Side-chain swaps in a minibinder for a DUF5655 protein

The target was a DUF5655 domain-containing protein from Bacilli, possibly a single domain of the full protein. Its site was largely helical, with a leucine-rich hydrophobic surface bordered by polar side chains and arginines.

Target sequence: MSEDVTFDLGAAAWRHAHGDEESYLEALAERLTRSLPSLVAVHRESHLFSKIHPLSRIEVQLDPDTYLLVKEHARWVPRKAKMVRGIILSTHELSLTEWLGELSQAITTYAQAHREARQSLEDFLL

Starting minibinder, 67 residues: SEEFEEALEELERMVKSDDEEVKEKLLEKFQEFIEKFAKEGDFDSFEGLKFLAGALDLLLEYIERNQ

Predicted complex (target, then binder):
């Protein structure tokens, strides 16, 4: 097979099958919502007489930070923020690649802490 | 690059494994991949985005399976 499109290994398939940034972000938003529903909010544009509701904002709250990806002036602007009760106290812009890397690291840290808490509860209940 | 592709394939095999010893090491392997990519990867290319997005997707699959 000479084309990546015909190669399908789960995560590899969505990486190769999505030919543009919008398609990657739609798949990411769907996966985030399924995996971390209590931490993720996704917003979409609503246009009168349109059946299309394109993605406009992804928010992932991973204390102490909130990871934001917001469409501003037809561009995606990734940010890392400190937020309290929905109010942004500080924020700074990242490249999309930096945003994904830092988000991945924050999710890894969250997952490790979650695993440790579950282990401690199991040890207590023995 | 070929090195990052091989690393993603290894992560995928580990995510799909039923072996608890493998699962215990998986988060460490994600951290190693992300750190290596940050040091050696191409941050401004479509190819760089593909590798990092792929790793993130595997991490989210892990979380989904272990909830």

The binder's third helix supplied most of the starting interface, laying leucines against target Leu28, Leu32, Leu96, Leu100 and Ile107, while its second helix met the target between Thr97 and Gln112. All structures, and all gains, losses and neutral effects, were computational estimates rather than measurements. Each variant was built on and compared with the baseline, the best design up to that point. Swaps always refer to binder positions.

Variant 1 was p.Leu27Val + p.Asp57Leu + p.Leu60Phe + p.Glu64Asp. Leu27 had touched target Ala111 and Gln112, and Leu60 target Arg31, Leu32, Ser35 and Ile107. Asp57 had hydrogen-bonded to target Trp14 and formed a salt bridge with target Arg31, as Glu64 had with target Arg34. The modelled interface deteriorated sharply, and no reliable bound arrangement emerged. Losing a charge pair and crowding position 60 were both plausible causes.

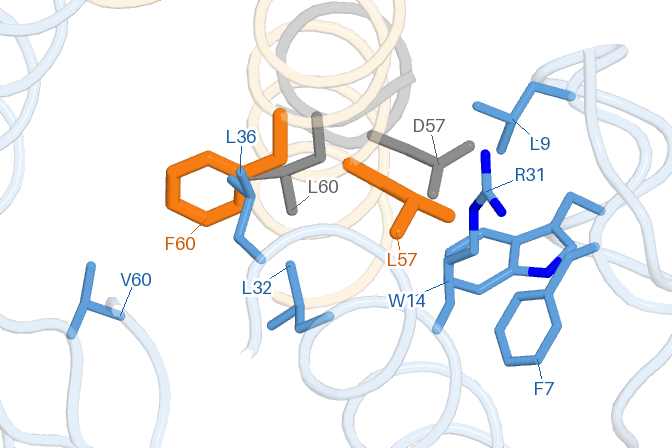
The p.Leu60Phe and p.Asp57Leu swaps, with old side chains in gray, new ones in orange and target residues, including Trp14, Arg31 and Leu32, in blue. Throughout, dashed lines are the polar contacts of just the one model drawn; the text goes by what most predictions agree on, which may be fewer bonds.

Variant 2 combined p.Phe43Leu + p.Phe51Ile. Phe43, in a loop, had rested on target Thr97 and hydrogen-bonded to it through the backbone; Phe51, in the third helix, had no consistent target partner. Predicted binding was improved, and this became the baseline. Leu43 still touched target Thr97, without the hydrogen bond, and Ile51 made no lasting contact. Binder Ile63 gained contact with target Ser35 as binder Gln67 lost its hydrogen bond there. These changes did not readily explain the gain.

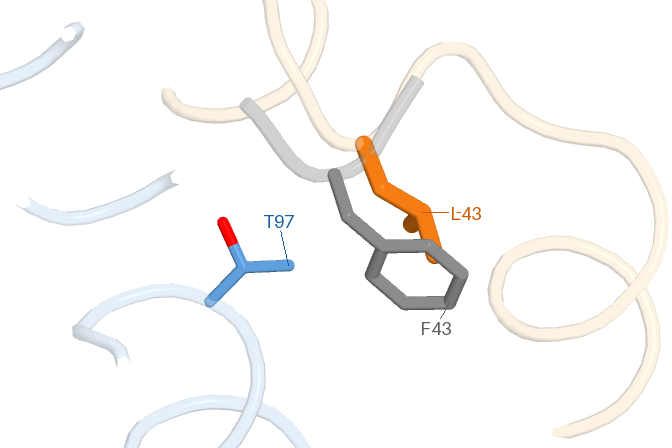
The p.Phe43Leu swap beside target Thr97, with the old binder laid onto the new pose.

Variant 3 carried p.Leu27Ile + p.Asp57Glu. Leu27, in the second helix, had lain against target Thr108, Ala111 and Gln112, while Asp57 paired with target Arg31. The combination was predicted to be deleterious. Ile27 kept those neighbors and added target Arg115, and Glu57 kept the salt bridge, but the binder shifted. Preserving chemical character while changing branching and length may have disturbed the fit.

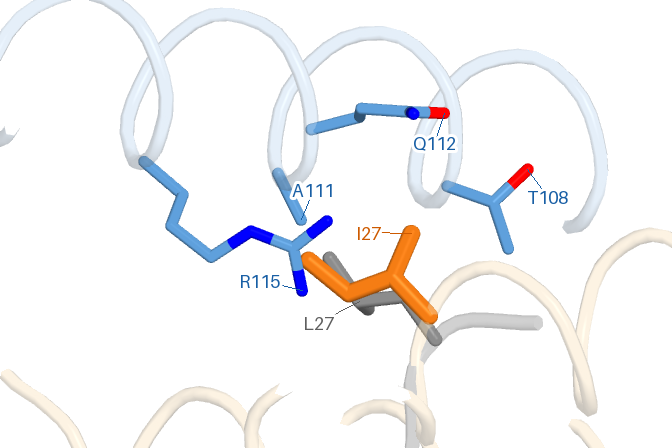
The p.Leu27Ile swap among target Thr108, Ala111, Gln112 and Arg115.

In variant 4, p.Asp57Tyr + p.Glu64Asp changed two third-helix acids, the first paired with target Arg31 and the second resting on target Arg34 and Ser35. Predicted binding was reduced. Tyr57 lay against target Leu9 and Arg31, while Asp64 took over the salt bridge and hydrogen-bonded to target Ser35, which binder Ile63 no longer touched. The relocated charge pair was perhaps a poor substitute for the original.

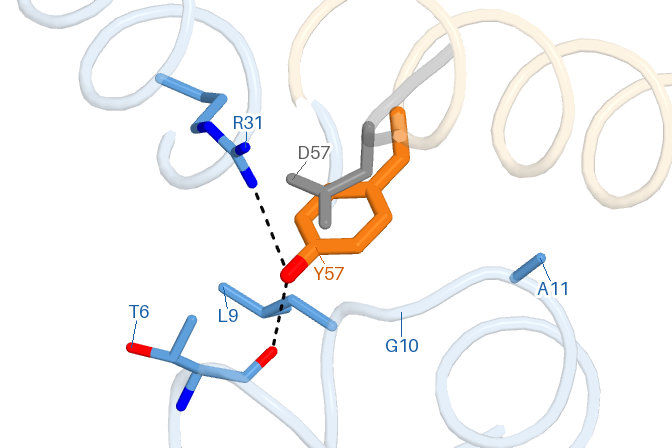
The p.Asp57Tyr swap near target Leu9, Ala11 and Arg31.

Variant 5 was p.Leu59Ile + p.Leu60Thr + p.Tyr62Gln + p.Gln67Thr. Leu59 had touched target Ser104 and Ile107, and Leu60 the patch around target Leu32. Tyr62 had no regular partner, and the Gln67 backbone had hydrogen-bonded to target Arg118. Predicted binding was greatly reduced, and the binder could not be placed with confidence. A small, polar threonine probably covered the hydrophobic patch poorly, though the other swaps could have contributed.

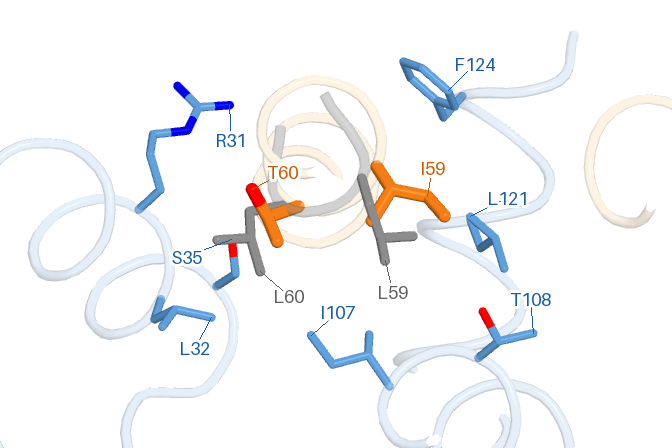
The p.Leu60Thr and p.Leu59Ile swaps with target Arg31, Leu32, Ser35 and Ile107.

Variant 6 introduced p.Leu52Arg + p.Leu56Lys + p.Asp57Lys + p.Asn66Ala. Leu52 had covered target Thr97, Leu100 and Gly101, and Leu56 target Leu28 and Ser104. Asp57 had paired with target Arg31, and Asn66 had grazed target Arg118. The modelled interface deteriorated severely, leaving no dependable pose. The likely costs were burying charges against hydrophobic surface and facing an arginine with a lysine.

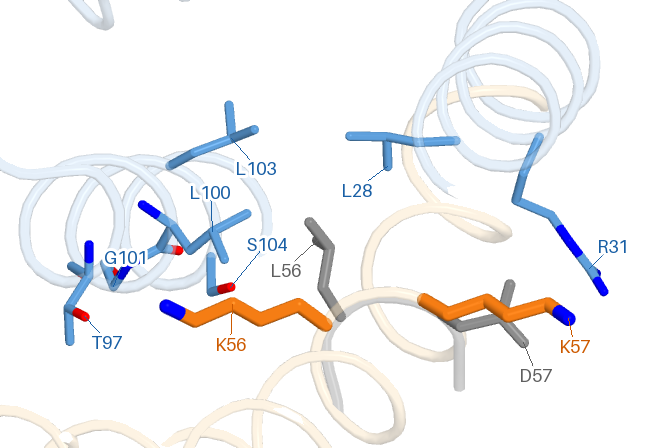
The p.Leu56Lys and p.Asp57Lys swaps laid onto the earlier pose, near target Leu28, Arg31 and Ser104.

Variant 7 paired p.Asp44Ser + p.Leu56Ile. The loop residue Asp44 had only brushed target Gly10, whereas Leu56 had reached target Leu28 and Ser104. The modelled interface deteriorated. The binder moved, its Gln67 hydrogen-bonded to the backbone of target Ser35, and Ile56 met target Leu100 and Ser104 but not Leu28. Isoleucine, branching nearer the backbone, may have spanned the target helices less well.

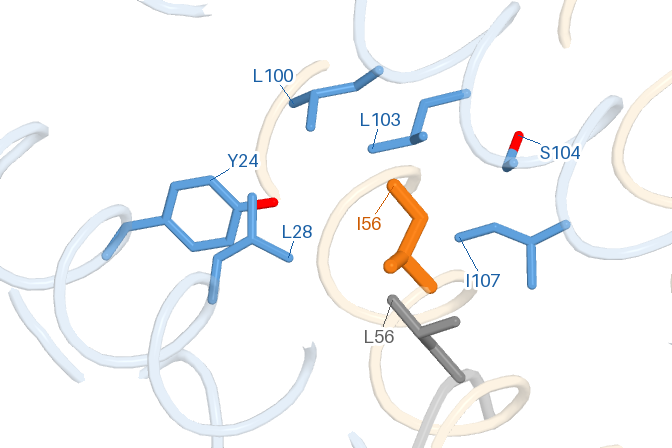
The p.Leu56Ile swap among target Leu28, Leu100 and Ser104.

Variant 8, p.Leu27Ser + p.Leu60Tyr, replaced one leucine lying on target Thr108, Ala111 and Gln112 and another set among target Arg31, Leu32, Ser35 and Ile107. It was predicted to be strongly deleterious, and its placement was uncertain. Serine presumably offered too little nonpolar surface, or tyrosine too much bulk, or both.

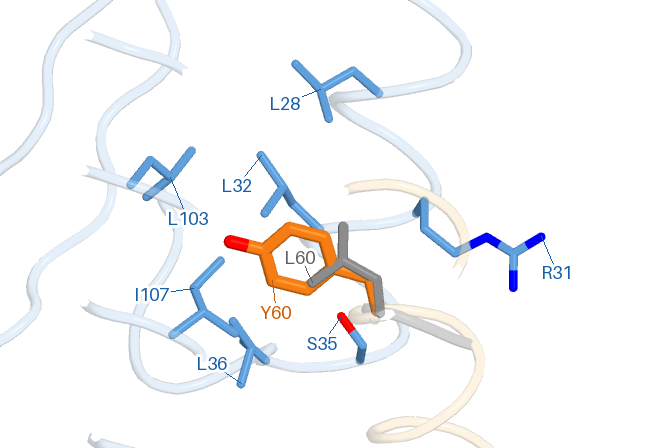
The p.Leu60Tyr swap laid onto the earlier pose, with target Arg31, Leu32, Ser35 and Ile107.

Variant 9 altered the second helix with p.Lys23Phe + p.Leu27Gln. Lys23 had made no persistent target contact, while Leu27 had covered target Ala111 and its neighbors. Predicted binding was much reduced, with no trustworthy complex to inspect. A polar amide at position 27 may have weakened the packing, although an effect of the new phenylalanine could not be excluded.

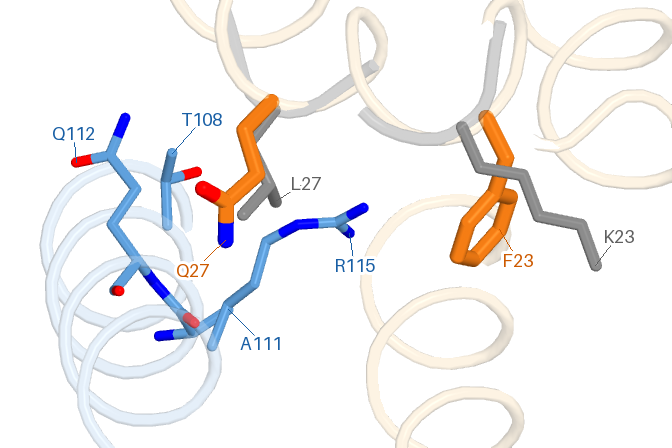
The p.Leu27Gln and p.Lys23Phe swaps laid onto the earlier pose, beside target Thr108, Ala111 and Gln112.

Variant 10 was p.Glu35Asn + p.Glu61Tyr. These glutamates had made only glancing contact with target Gln105 and Arg31, respectively. Predicted binding was essentially unchanged, and the baseline stood. Asn35 hydrogen-bonded to target Gln105 and Tyr61 met target Phe7. Binder Lys16 also formed a salt bridge with target Asp8, and binder Gln67 a hydrogen bond with target Ser35. Such peripheral contacts apparently added little overall.

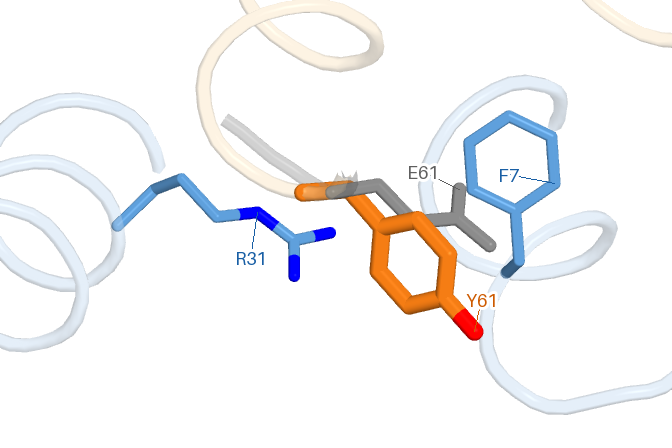
The p.Glu61Tyr swap near target Phe7 and Arg31, with the old binder laid onto the new pose.

Variant 11 joined p.Leu27Ile + p.Ile63Asn. Both old residues had touched target Ala111, with Ile63 also reaching target Ser35 and Leu36. The modelled interface deteriorated greatly, and no clear binding mode remained. Asparagine probably suited the nonpolar neighbors of position 63 poorly. The milder loss in variant 3, which shared p.Leu27Ile, supported that reading without proving it.

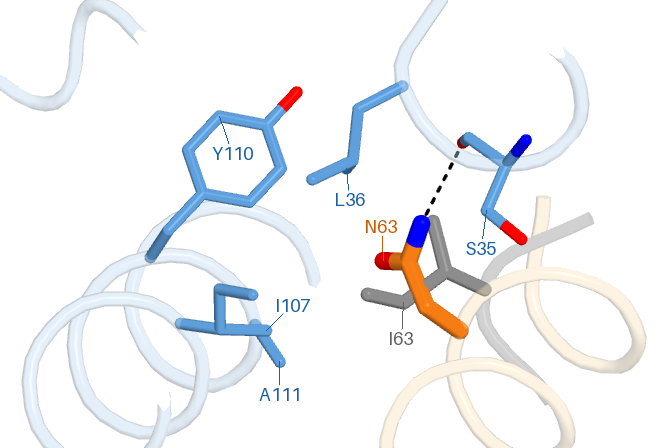
The p.Ile63Asn swap among target Ser35, Leu36 and Ala111.

Variant 12 carried p.Ala53Leu + p.Glu61Tyr. Ala53 had sat against target Tyr24, and Glu61 had skimmed target Arg31. The pair was predicted to be about neutral and was not kept. Leu53 reached target Trp14, Tyr24 and Leu100, and Tyr61 again found target Phe7. The binder shifted, gaining contacts with target Arg15 and Tyr24 while its Leu59 left target Ser104. Repositioning may have offset the extra packing.

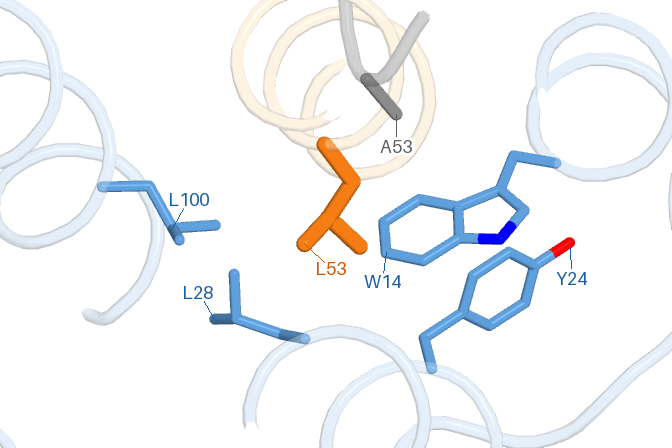
The p.Ala53Leu swap with target Trp14, Tyr24, Leu28 and Leu100.

Variant 13 was p.Asp44Ser + p.Leu49Ala + p.Leu52Met + p.Glu61Lys. Leu49 had touched target Trp14 and Leu96, and Leu52 target Thr97, Leu100 and Gly101; Asp44 and Glu61 had scarcely reached target Gly10 and Arg31, respectively. The modelled interface improved, and all four swaps entered the baseline. In a shifted pose, Met52 lay on target Leu100 and Gly101, Ala49 made only faint contact and Ser44 none that lasted. Lys61 leaned on target Arg31 despite their like charges, and binder Gln67 hydrogen-bonded to the backbone of target Ser35. Flexible methionine may have helped the helix settle, but no swap was isolated.

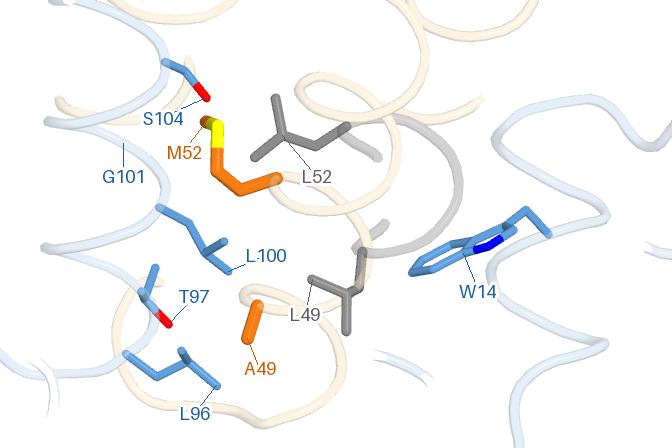
The p.Leu52Met and p.Leu49Ala swaps near target Trp14, Leu96, Leu100 and Gly101.

Variant 14 combined p.Leu60Asp + p.Glu64Leu. Leu60 had remained among target Arg31, Leu32, Ser35 and Ile107, while Glu64 had touched target Ser35 and formed a salt bridge with target Arg34. Predicted binding was sharply reduced, and the binder's position was unresolved. Putting a charge on hydrophobic surface while removing one from beside an arginine probably mismatched both sites.

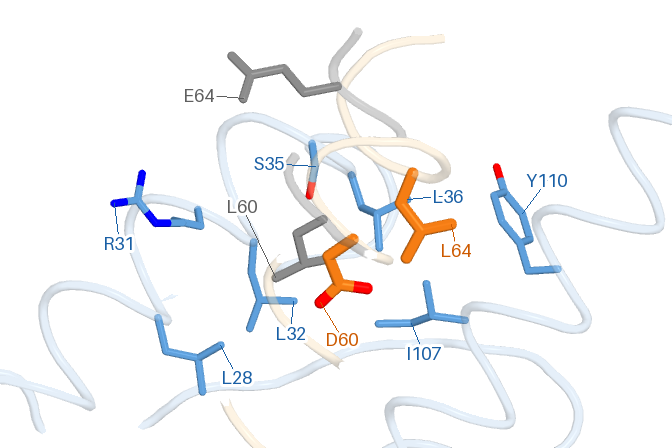
The p.Leu60Asp and p.Glu64Leu swaps laid onto the earlier pose, with target Arg31, Leu32, Ser35 and Ile107.

In variant 15, p.Leu56Phe + p.Leu60Ser replaced leucines one helical turn apart, the first on target Leu28 and Ser104, the second on the patch around target Leu32. The swaps were predicted to be highly deleterious and gave no convincing pose. A rigid ring may have crowded one site while serine left the next underfilled.

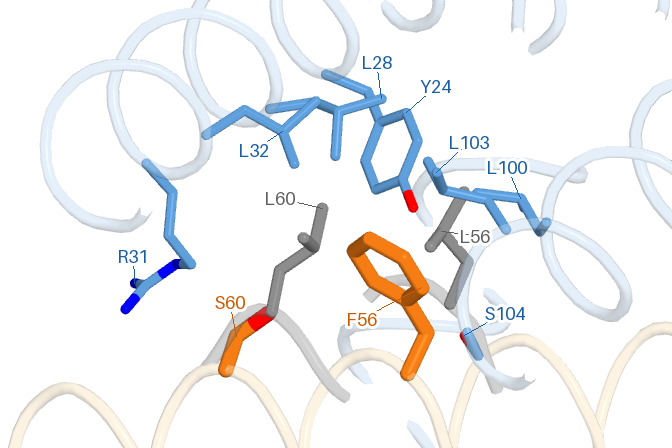
The p.Leu56Phe and p.Leu60Ser swaps among target Leu28, Leu32, Leu100 and Ser104.

Variant 16 was p.Leu60Ile + p.Lys61Arg. Both old residues had touched target Arg31, with Leu60 extending to target Leu32, Ser35 and Ile107. Predicted binding was reduced. Ile60 retained only target Arg31 and Leu32, and Arg61 just brushed target Phe7 and Arg31. Binder Ile63 and Glu64 lost packing on target Ser35 and Arg34, respectively, although binder Leu43 gained target Glu98. This suggested that position 60 depended on leucine's shape as well as its hydrophobicity.

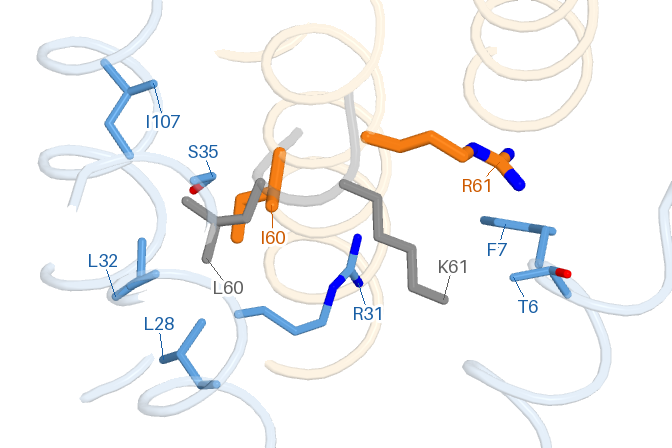
The p.Leu60Ile and p.Lys61Arg swaps with target Phe7, Arg31, Leu32 and Ile107.

Variant 17 paired p.Ala38Met + p.Ala49Leu. Ala38, in the second helix, had lacked a stable target contact, and Ala49 had hardly reached target Thr97 and Leu100. The pair was predicted to be beneficial and became the baseline. Met38 lay against target Glu98 and Gly101, and the restored Leu49 against target Leu96 and Thr97. Binder Asp57 gained target Leu9, while binder Ala53 lost target Trp14. The longer side chains probably covered surface beyond alanine's reach, though their separate shares were unknown.

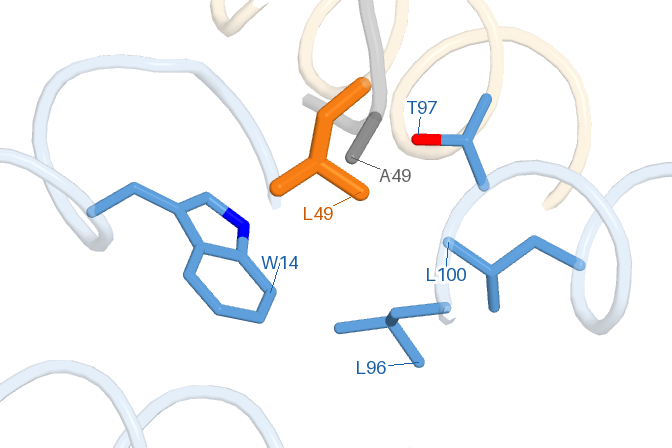
The p.Ala49Leu swap near target Trp14, Leu96, Thr97 and Leu100.

Variant 17 was the best design overall, with a confidently modelled interface and predicted binding greatly improved over the start. Its net changes were p.Ala38Met + p.Phe43Leu + p.Asp44Ser + p.Phe51Ile + p.Leu52Met + p.Glu61Lys.

Final sequence: SEEFEEALEELERMVKSDDEEVKEKLLEKFQEFIEKFMKEGDLSSFEGLKIMAGALDLLLKYIERNQ

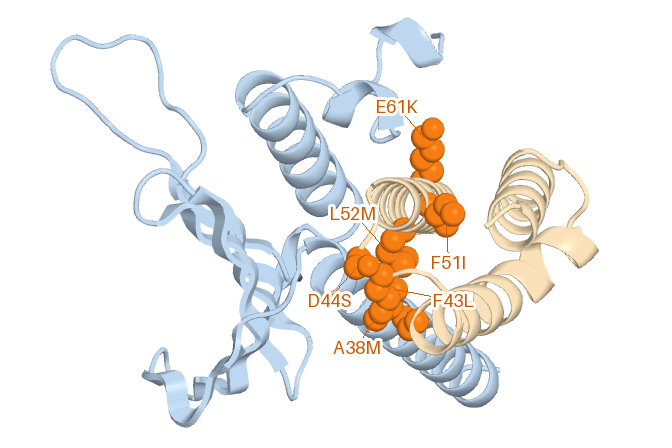
The whole final complex, with the target in pale blue, the binder in pale orange and side chains that differ from the start as orange spheres.

The predictions favored an aliphatic face on the binder's third helix: Leu56 and Leu59 by target Ser104, Leu60 against target Arg31, Leu32 and Ser35, and Ile63 by target Ser35 and Ala111. Alongside it they favored acids, with binder Asp57 and Glu64 pairing with target Arg31 and Arg34. On the second helix they favored Leu27 against target Ala111 and Gln112, flanked in the final model by binder Glu28 pairing with target Arg115 and binder Gln31 hydrogen-bonding to target Gln112. Gains came with changes facing the target stretch from Leu96 to Gly101, finally covered by binder Met38, Leu43, Leu49 and Met52. Binder positions 35, 49, 53 and 61 appeared more tolerant.

Because swaps always came in groups, these preferences remained inferences. Still, every variant that altered binder Leu27, Leu56, Asp57 or Leu60 fared worse, even with isoleucine for leucine or glutamate for aspartate. The predictions favored keeping those residues, and avoiding charges, polar groups and aromatic rings in place of the central leucines.